The target is a PIN domain-containing protein from the Bacteroidota/Chlorobiota group.

Target sequence: MQDRPVVLYDANVLYPAQLRDFLMRLALGEVVRAHWTESIHEEWMDNVHADYPDITMGNLRRIRKLMDEALPEALVSGFEGRIRDLSLPDASDRHVLAAAIHVRAGHIVTFNTRDFPTSRLAPHDIEATDPDELISGLFERAPTAVAQVAAAHRRSLTRPSKTRTEYLDLLRSSQLEETARLLQTRRSQL

Starting binder sequence: MKELKEKVKKAYETGNEEELRNAKAEIFKFISEGYEEGIEDEDFEKEAEELWDLVKEYLEKKKKQ

Every structure and binding outcome described here is computed, not measured.

The first variant combines E37Q and W52I. The binder's Glu37 forms a salt bridge with the target's Arg159, while its Trp52 lies against target Leu66, Glu69 and Ala70 and hydrogen-bonds to Glu69. The pair is predicted to destabilize the complex. Gln37 only grazes Arg159, Ile52 reaches just Leu66, and binder Lys56 loses its salt bridge to Glu69. Removing the broad aromatic ring is a plausible cause, though the lost charge may contribute.

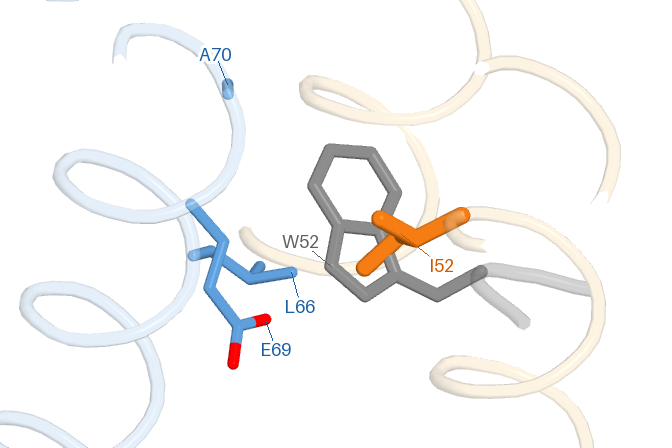
W52I beside target Leu66, Glu69 and Ala70, with the old side chain gray, the new one orange and target residues blue. Only one of the repeated predictions is pictured each time, with dashes for its possible hydrogen bonds; the discussion ignores those that don't recur across predictions.

R21M and F28Y alter binder Arg21, which touches target Glu30, and binder Phe28, which rests on target Met24, Leu66 and Met67. Predicted stability falls. Met21 merely brushes target Leu28, while Tyr28 keeps all three neighbors. A hydroxyl may be costly in this nonpolar patch, but the edits are not tested separately.

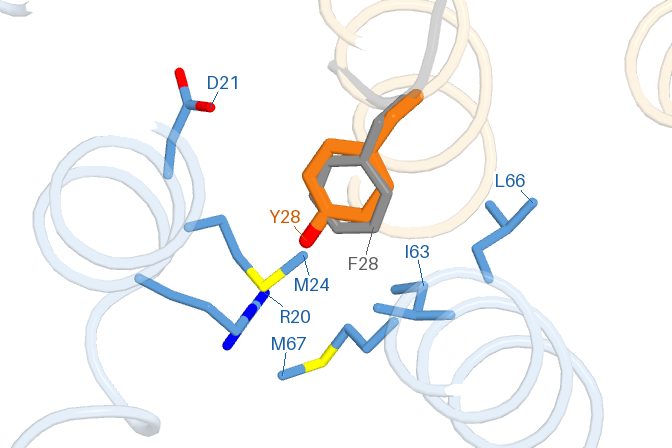
F28Y with target Arg20, Asp21, Met24, Ile63, Leu66 and Met67.

Next come E18Q, at a binder residue that skims target Gln148, and E37Y, at the salt bridge to Arg159. The modelled complex is about as stable as before, so the starting design remains the baseline. Gln18 has no lasting contact, and Tyr37 leans against Arg159. A charge at position 37 thus seems dispensable, at least when a ring takes its place.

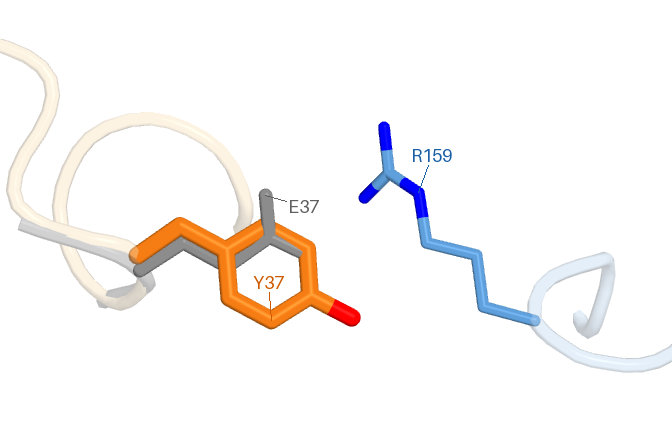
E37Y beside target Arg159.

N22K, K24M and I31F arrive together. In the binder, Asn22 has no regular partner, Lys24 touches target Leu28 and Ala70 and hydrogen-bonds to the latter's backbone, and Ile31 meets target Leu66. This variant is predicted to stabilize the complex and becomes the baseline. Met24 keeps both neighbors without the hydrogen bond, Phe31 only grazes Leu66, and Lys22 stays unengaged. Binder Arg21 also reaches target Leu28, and Phe28 reaches target Ile63. Methionine probably suits its nonpolar surroundings better than lysine, although no edit can be credited alone.

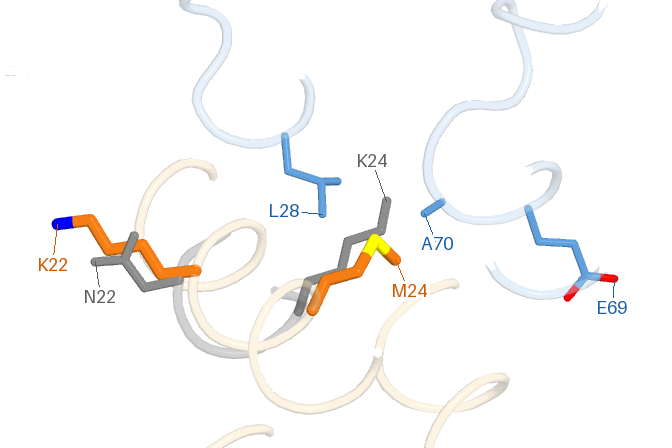
K24M and N22K, with target Leu28, Glu69 and Ala70.

The following variant carries K29L, E40H and E45W. Binder Lys29 bonds to target Gln18 and Asp21, Glu40 lightly touches target Thr56 and Asn59, and Glu45 pairs with target Arg62. The prediction is a large destabilization. No reliable binding arrangement emerges, so the new contacts are unknown. Leucine cannot hydrogen-bond to Asp21 through its side chain, which is one possible cause among three.

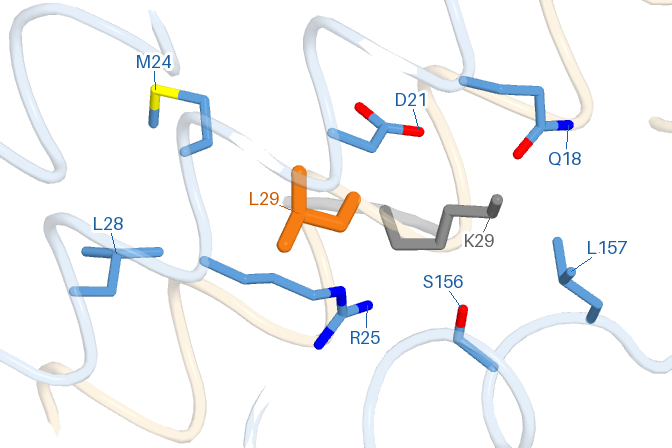
K29L among target Gln18, Asp21, Arg25 and Ser156.

R21K is paired with F28Y. In the baseline, binder Arg21 touches target Leu28 and forms a salt bridge with Glu30, and Phe28 contacts target Met24, Ile63, Leu66 and Met67. These edits are predicted to destabilize the complex. Lys21 keeps the salt bridge but leaves Leu28, while Tyr28 gains a hydrogen bond to target Arg20 and loses Ile63. Both variants containing Tyr28 fare worse, suggesting that this patch prefers phenylalanine, though both also replace Arg21.

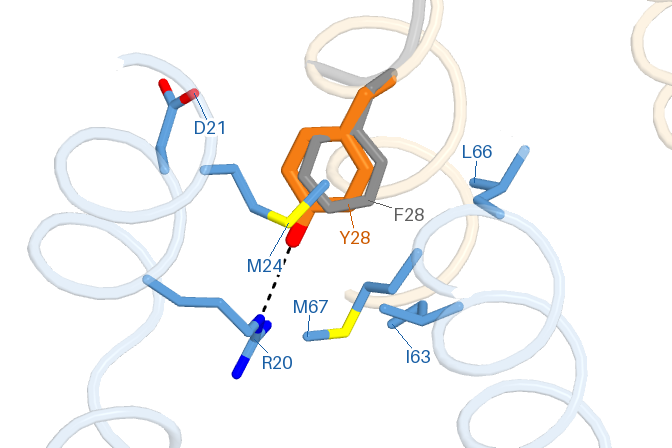
F28Y surrounded by target Arg20, Met24, Ile63, Leu66 and Met67.

R21Q and E26D shorten two binder residues that form salt bridges, Arg21 with target Glu30 and Glu26 with target Arg25. The computed complex is less stable. Gln21 hydrogen-bonds to Glu30 but gives up the charge pairing and the Leu28 contact, whereas Asp26 retains its bridge. The visible losses are at position 21, although aspartate's poorer fit to a helix may also matter.

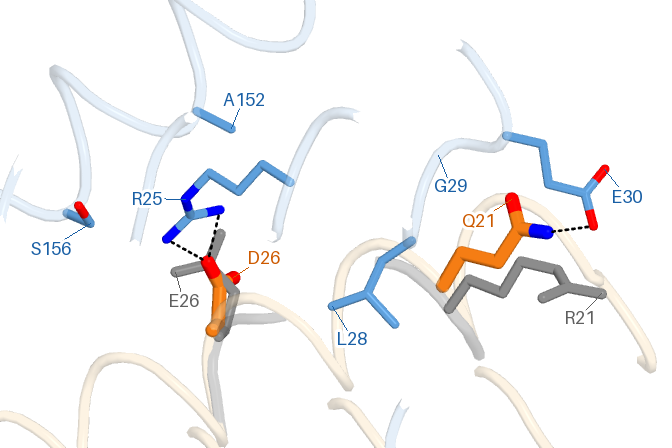
R21Q and E26D near target Arg25, Leu28 and Glu30.

K29H and E45K change the binder lysine that bonds to target Gln18 and Asp21, and the glutamate paired with target Arg62. Together they are predicted to stabilize the complex, and both enter the baseline. His29 touches Asp21 and Ser156, hydrogen-bonding to the former and to the latter's backbone. Binder Arg21 gains a hydrogen bond to target Leu28's backbone, and Glu40 gains one to Asn59. Lys45 still touches Arg62 despite their like charges, so histidine's bridging of two target segments is the likelier benefit.

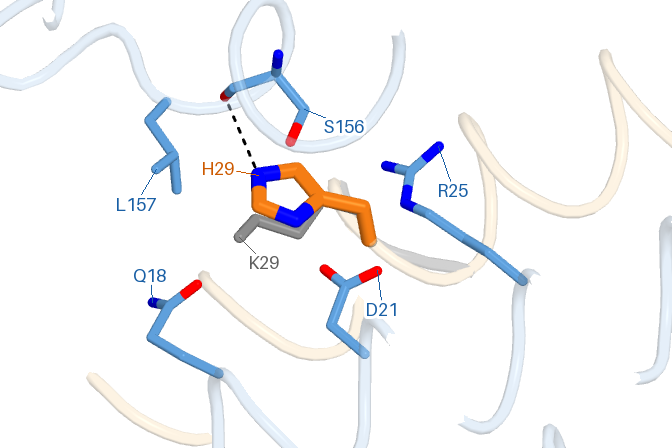
K29H with target Gln18, Asp21, Arg25, Ser156 and Leu157.

A25E and H29D replace binder Ala25, which just reaches target Arg25 and Leu28, and the histidine linking Asp21 and Ser156. Predicted stability drops sharply, and the model finds no dependable placement for the binder. Asp29 would probably repel target Asp21, and Glu25 may be too large or too polar beside Leu28.

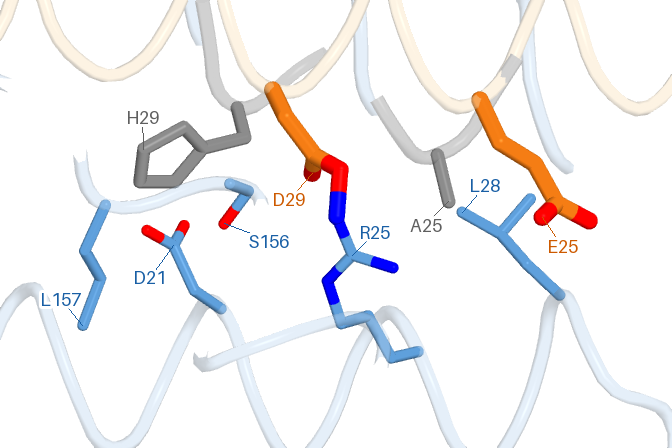
H29D and A25E near target Asp21, Arg25, Leu28 and Ser156.

R21Q is now combined with E33K. Binder Arg21 engages target Leu28 and Glu30, and Glu33 forms a salt bridge with target Arg159. The variant is predicted to destabilize the complex greatly. Gln21 retains only a hydrogen bond to Glu30, and Lys33 puts a positive charge beside Arg159. Since the earlier variant with R21Q suffers less, albeit on a different baseline, the charge reversal probably adds much of the damage.

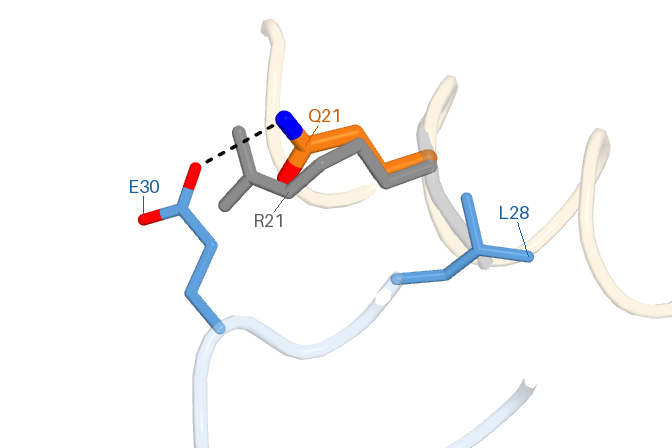
R21Q beside target Leu28 and Glu30.

Another variant brings F31H, Y35W and K56R. Binder Phe31 grazes target Leu66, Tyr35 lies along target Asn59, Arg62 and Ile63, and Lys56 pairs with target Glu69. A large loss of stability is predicted. His31 and Trp35 both touch Leu66, and Arg56 keeps the salt bridge but approaches the positive target Lys65. Binder Ser32 loses target Ile63, and Arg21 loses its hydrogen bond to Leu28's backbone. The bulkier tryptophan may shift the helix, or polar histidine may suit Leu66 poorly.

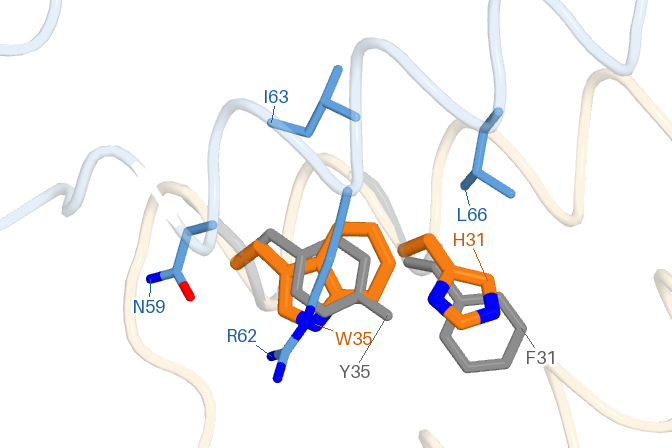
Y35W and F31H with target Asn59, Arg62, Ile63 and Leu66.

R21T, K45D and W52Y act on three binder contacts: Arg21 with target Leu28 and Glu30, Lys45 with Arg62, and Trp52 with Leu66, Glu69 and Ala70. Predicted stability is essentially unchanged, and the baseline stands. Thr21 scarcely reaches Leu28, Asp45 forms a salt bridge with Arg62, and Tyr52 keeps all three neighbors and hydrogen-bonds to Leu66's backbone. Gains may offset losses here. Arg21 appears replaceable in this setting, and tyrosine covers the surface that isoleucine could not.

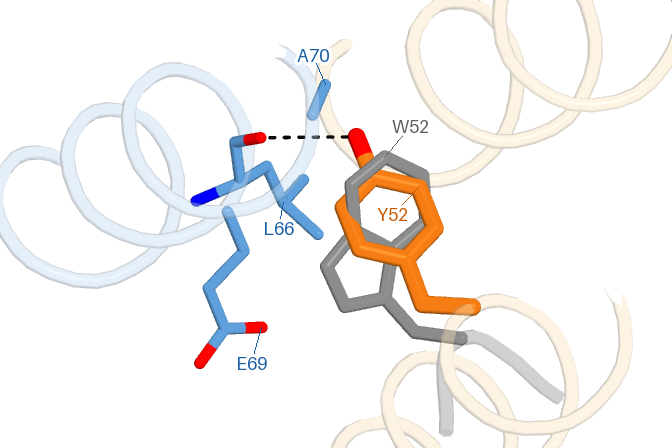
W52Y against target Leu66, Glu69 and Ala70.

Y58A and K62A trim two residues of the binder's third helix, neither in sustained contact with the target. They are predicted to stabilize the complex and are carried forward. Neither alanine engages the target, and binder Lys56 loses some contact with Glu69 while keeping its salt bridge. The contacts do not explain the gain; alanine's preference for helices might.

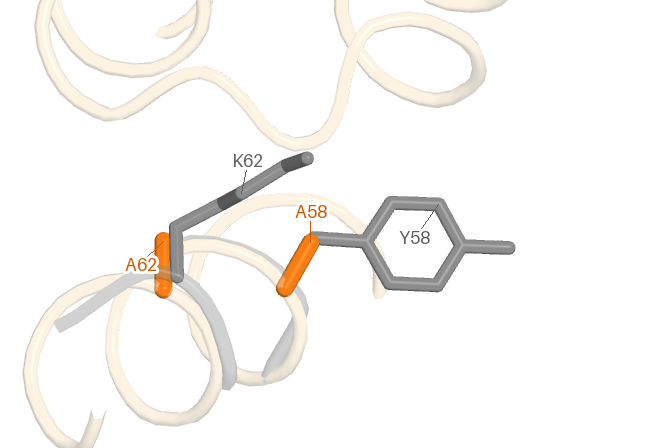
Y58A and K62A, with no target residue close enough to draw.

F30I and K64A likewise change binder residues with no regular target partner. Here the prediction is a less stable complex. The new side chains also stay clear of the target, but the binder's loop residues Ile39 and Glu40 lose their hydrogen bonds to target Asn59, and Glu40 loses another to Thr56. Phe30 may help support the fold that positions this loop.

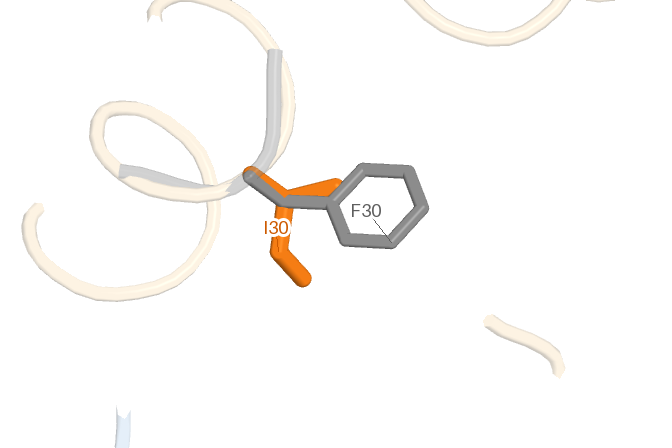
F30I, with no target residue near enough to show.

N16D and K46R affect a binder loop and the third helix, at sites without persistent target contacts. The computed stability hardly moves, and neither edit is kept. Asp16 and Arg46 find no partner either, which probably explains the indifference.

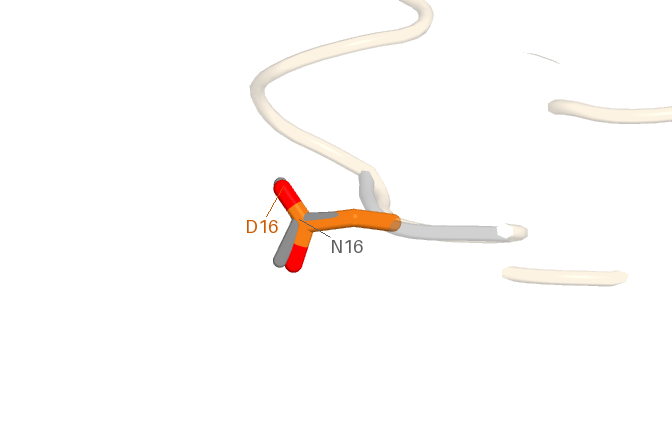
N16D, with no target residue within drawing range.

V55I and K63R are conservative edits at two more binder positions that do not engage the target. They are predicted to leave stability about the same, so the baseline is retained. Both new residues remain unengaged, and binder Lys56 comes near target Lys65 without evident cost.

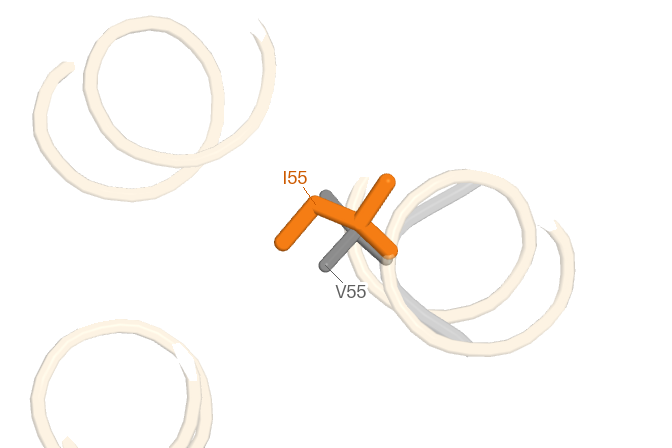
V55I, with no target residue nearby to draw.

The best design overall carries N22K, K24M, K29H, I31F, E45K, Y58A and K62A. It is predicted to form a far more stable complex than the starting design, with a confidently modelled interface.

Final binder sequence: MKELKEKVKKAYETGNEEELRKAMAEIFHFFSEGYEEGIEDEDFKKEAEELWDLVKEALEKAKKQ

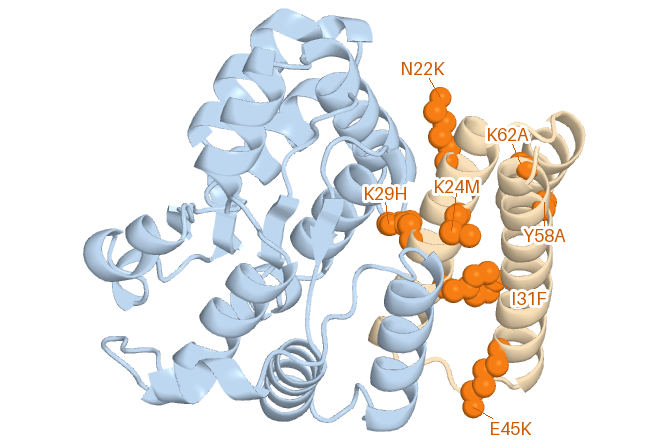
The final complex, with the target pale blue, the binder pale orange and side chains that differ from the start as orange spheres.

The predictions favor a binder that covers the target's nonpolar surface with methionine at position 24, phenylalanine at 28, tyrosine at 35 and a large aromatic residue at 52. Around these, they favor histidine at binder position 29 to link target Asp21 and Ser156, glutamate at 33 facing Arg159, and a loop at 39 and 40 that hydrogen-bonds to Asn59. Arginine at 21 and glutamate at 26 supply salt bridges to target Glu30 and Arg25, while positions 37 and 45 seem more tolerant. Because the edits come in groups, individual preferences remain inferences. The likeliest things to avoid are leucine or aspartate at 29, a positive charge at 33, a hydroxyl on the ring at 28, a smaller aliphatic residue at 52, and the combination of histidine at 31 with tryptophan at 35.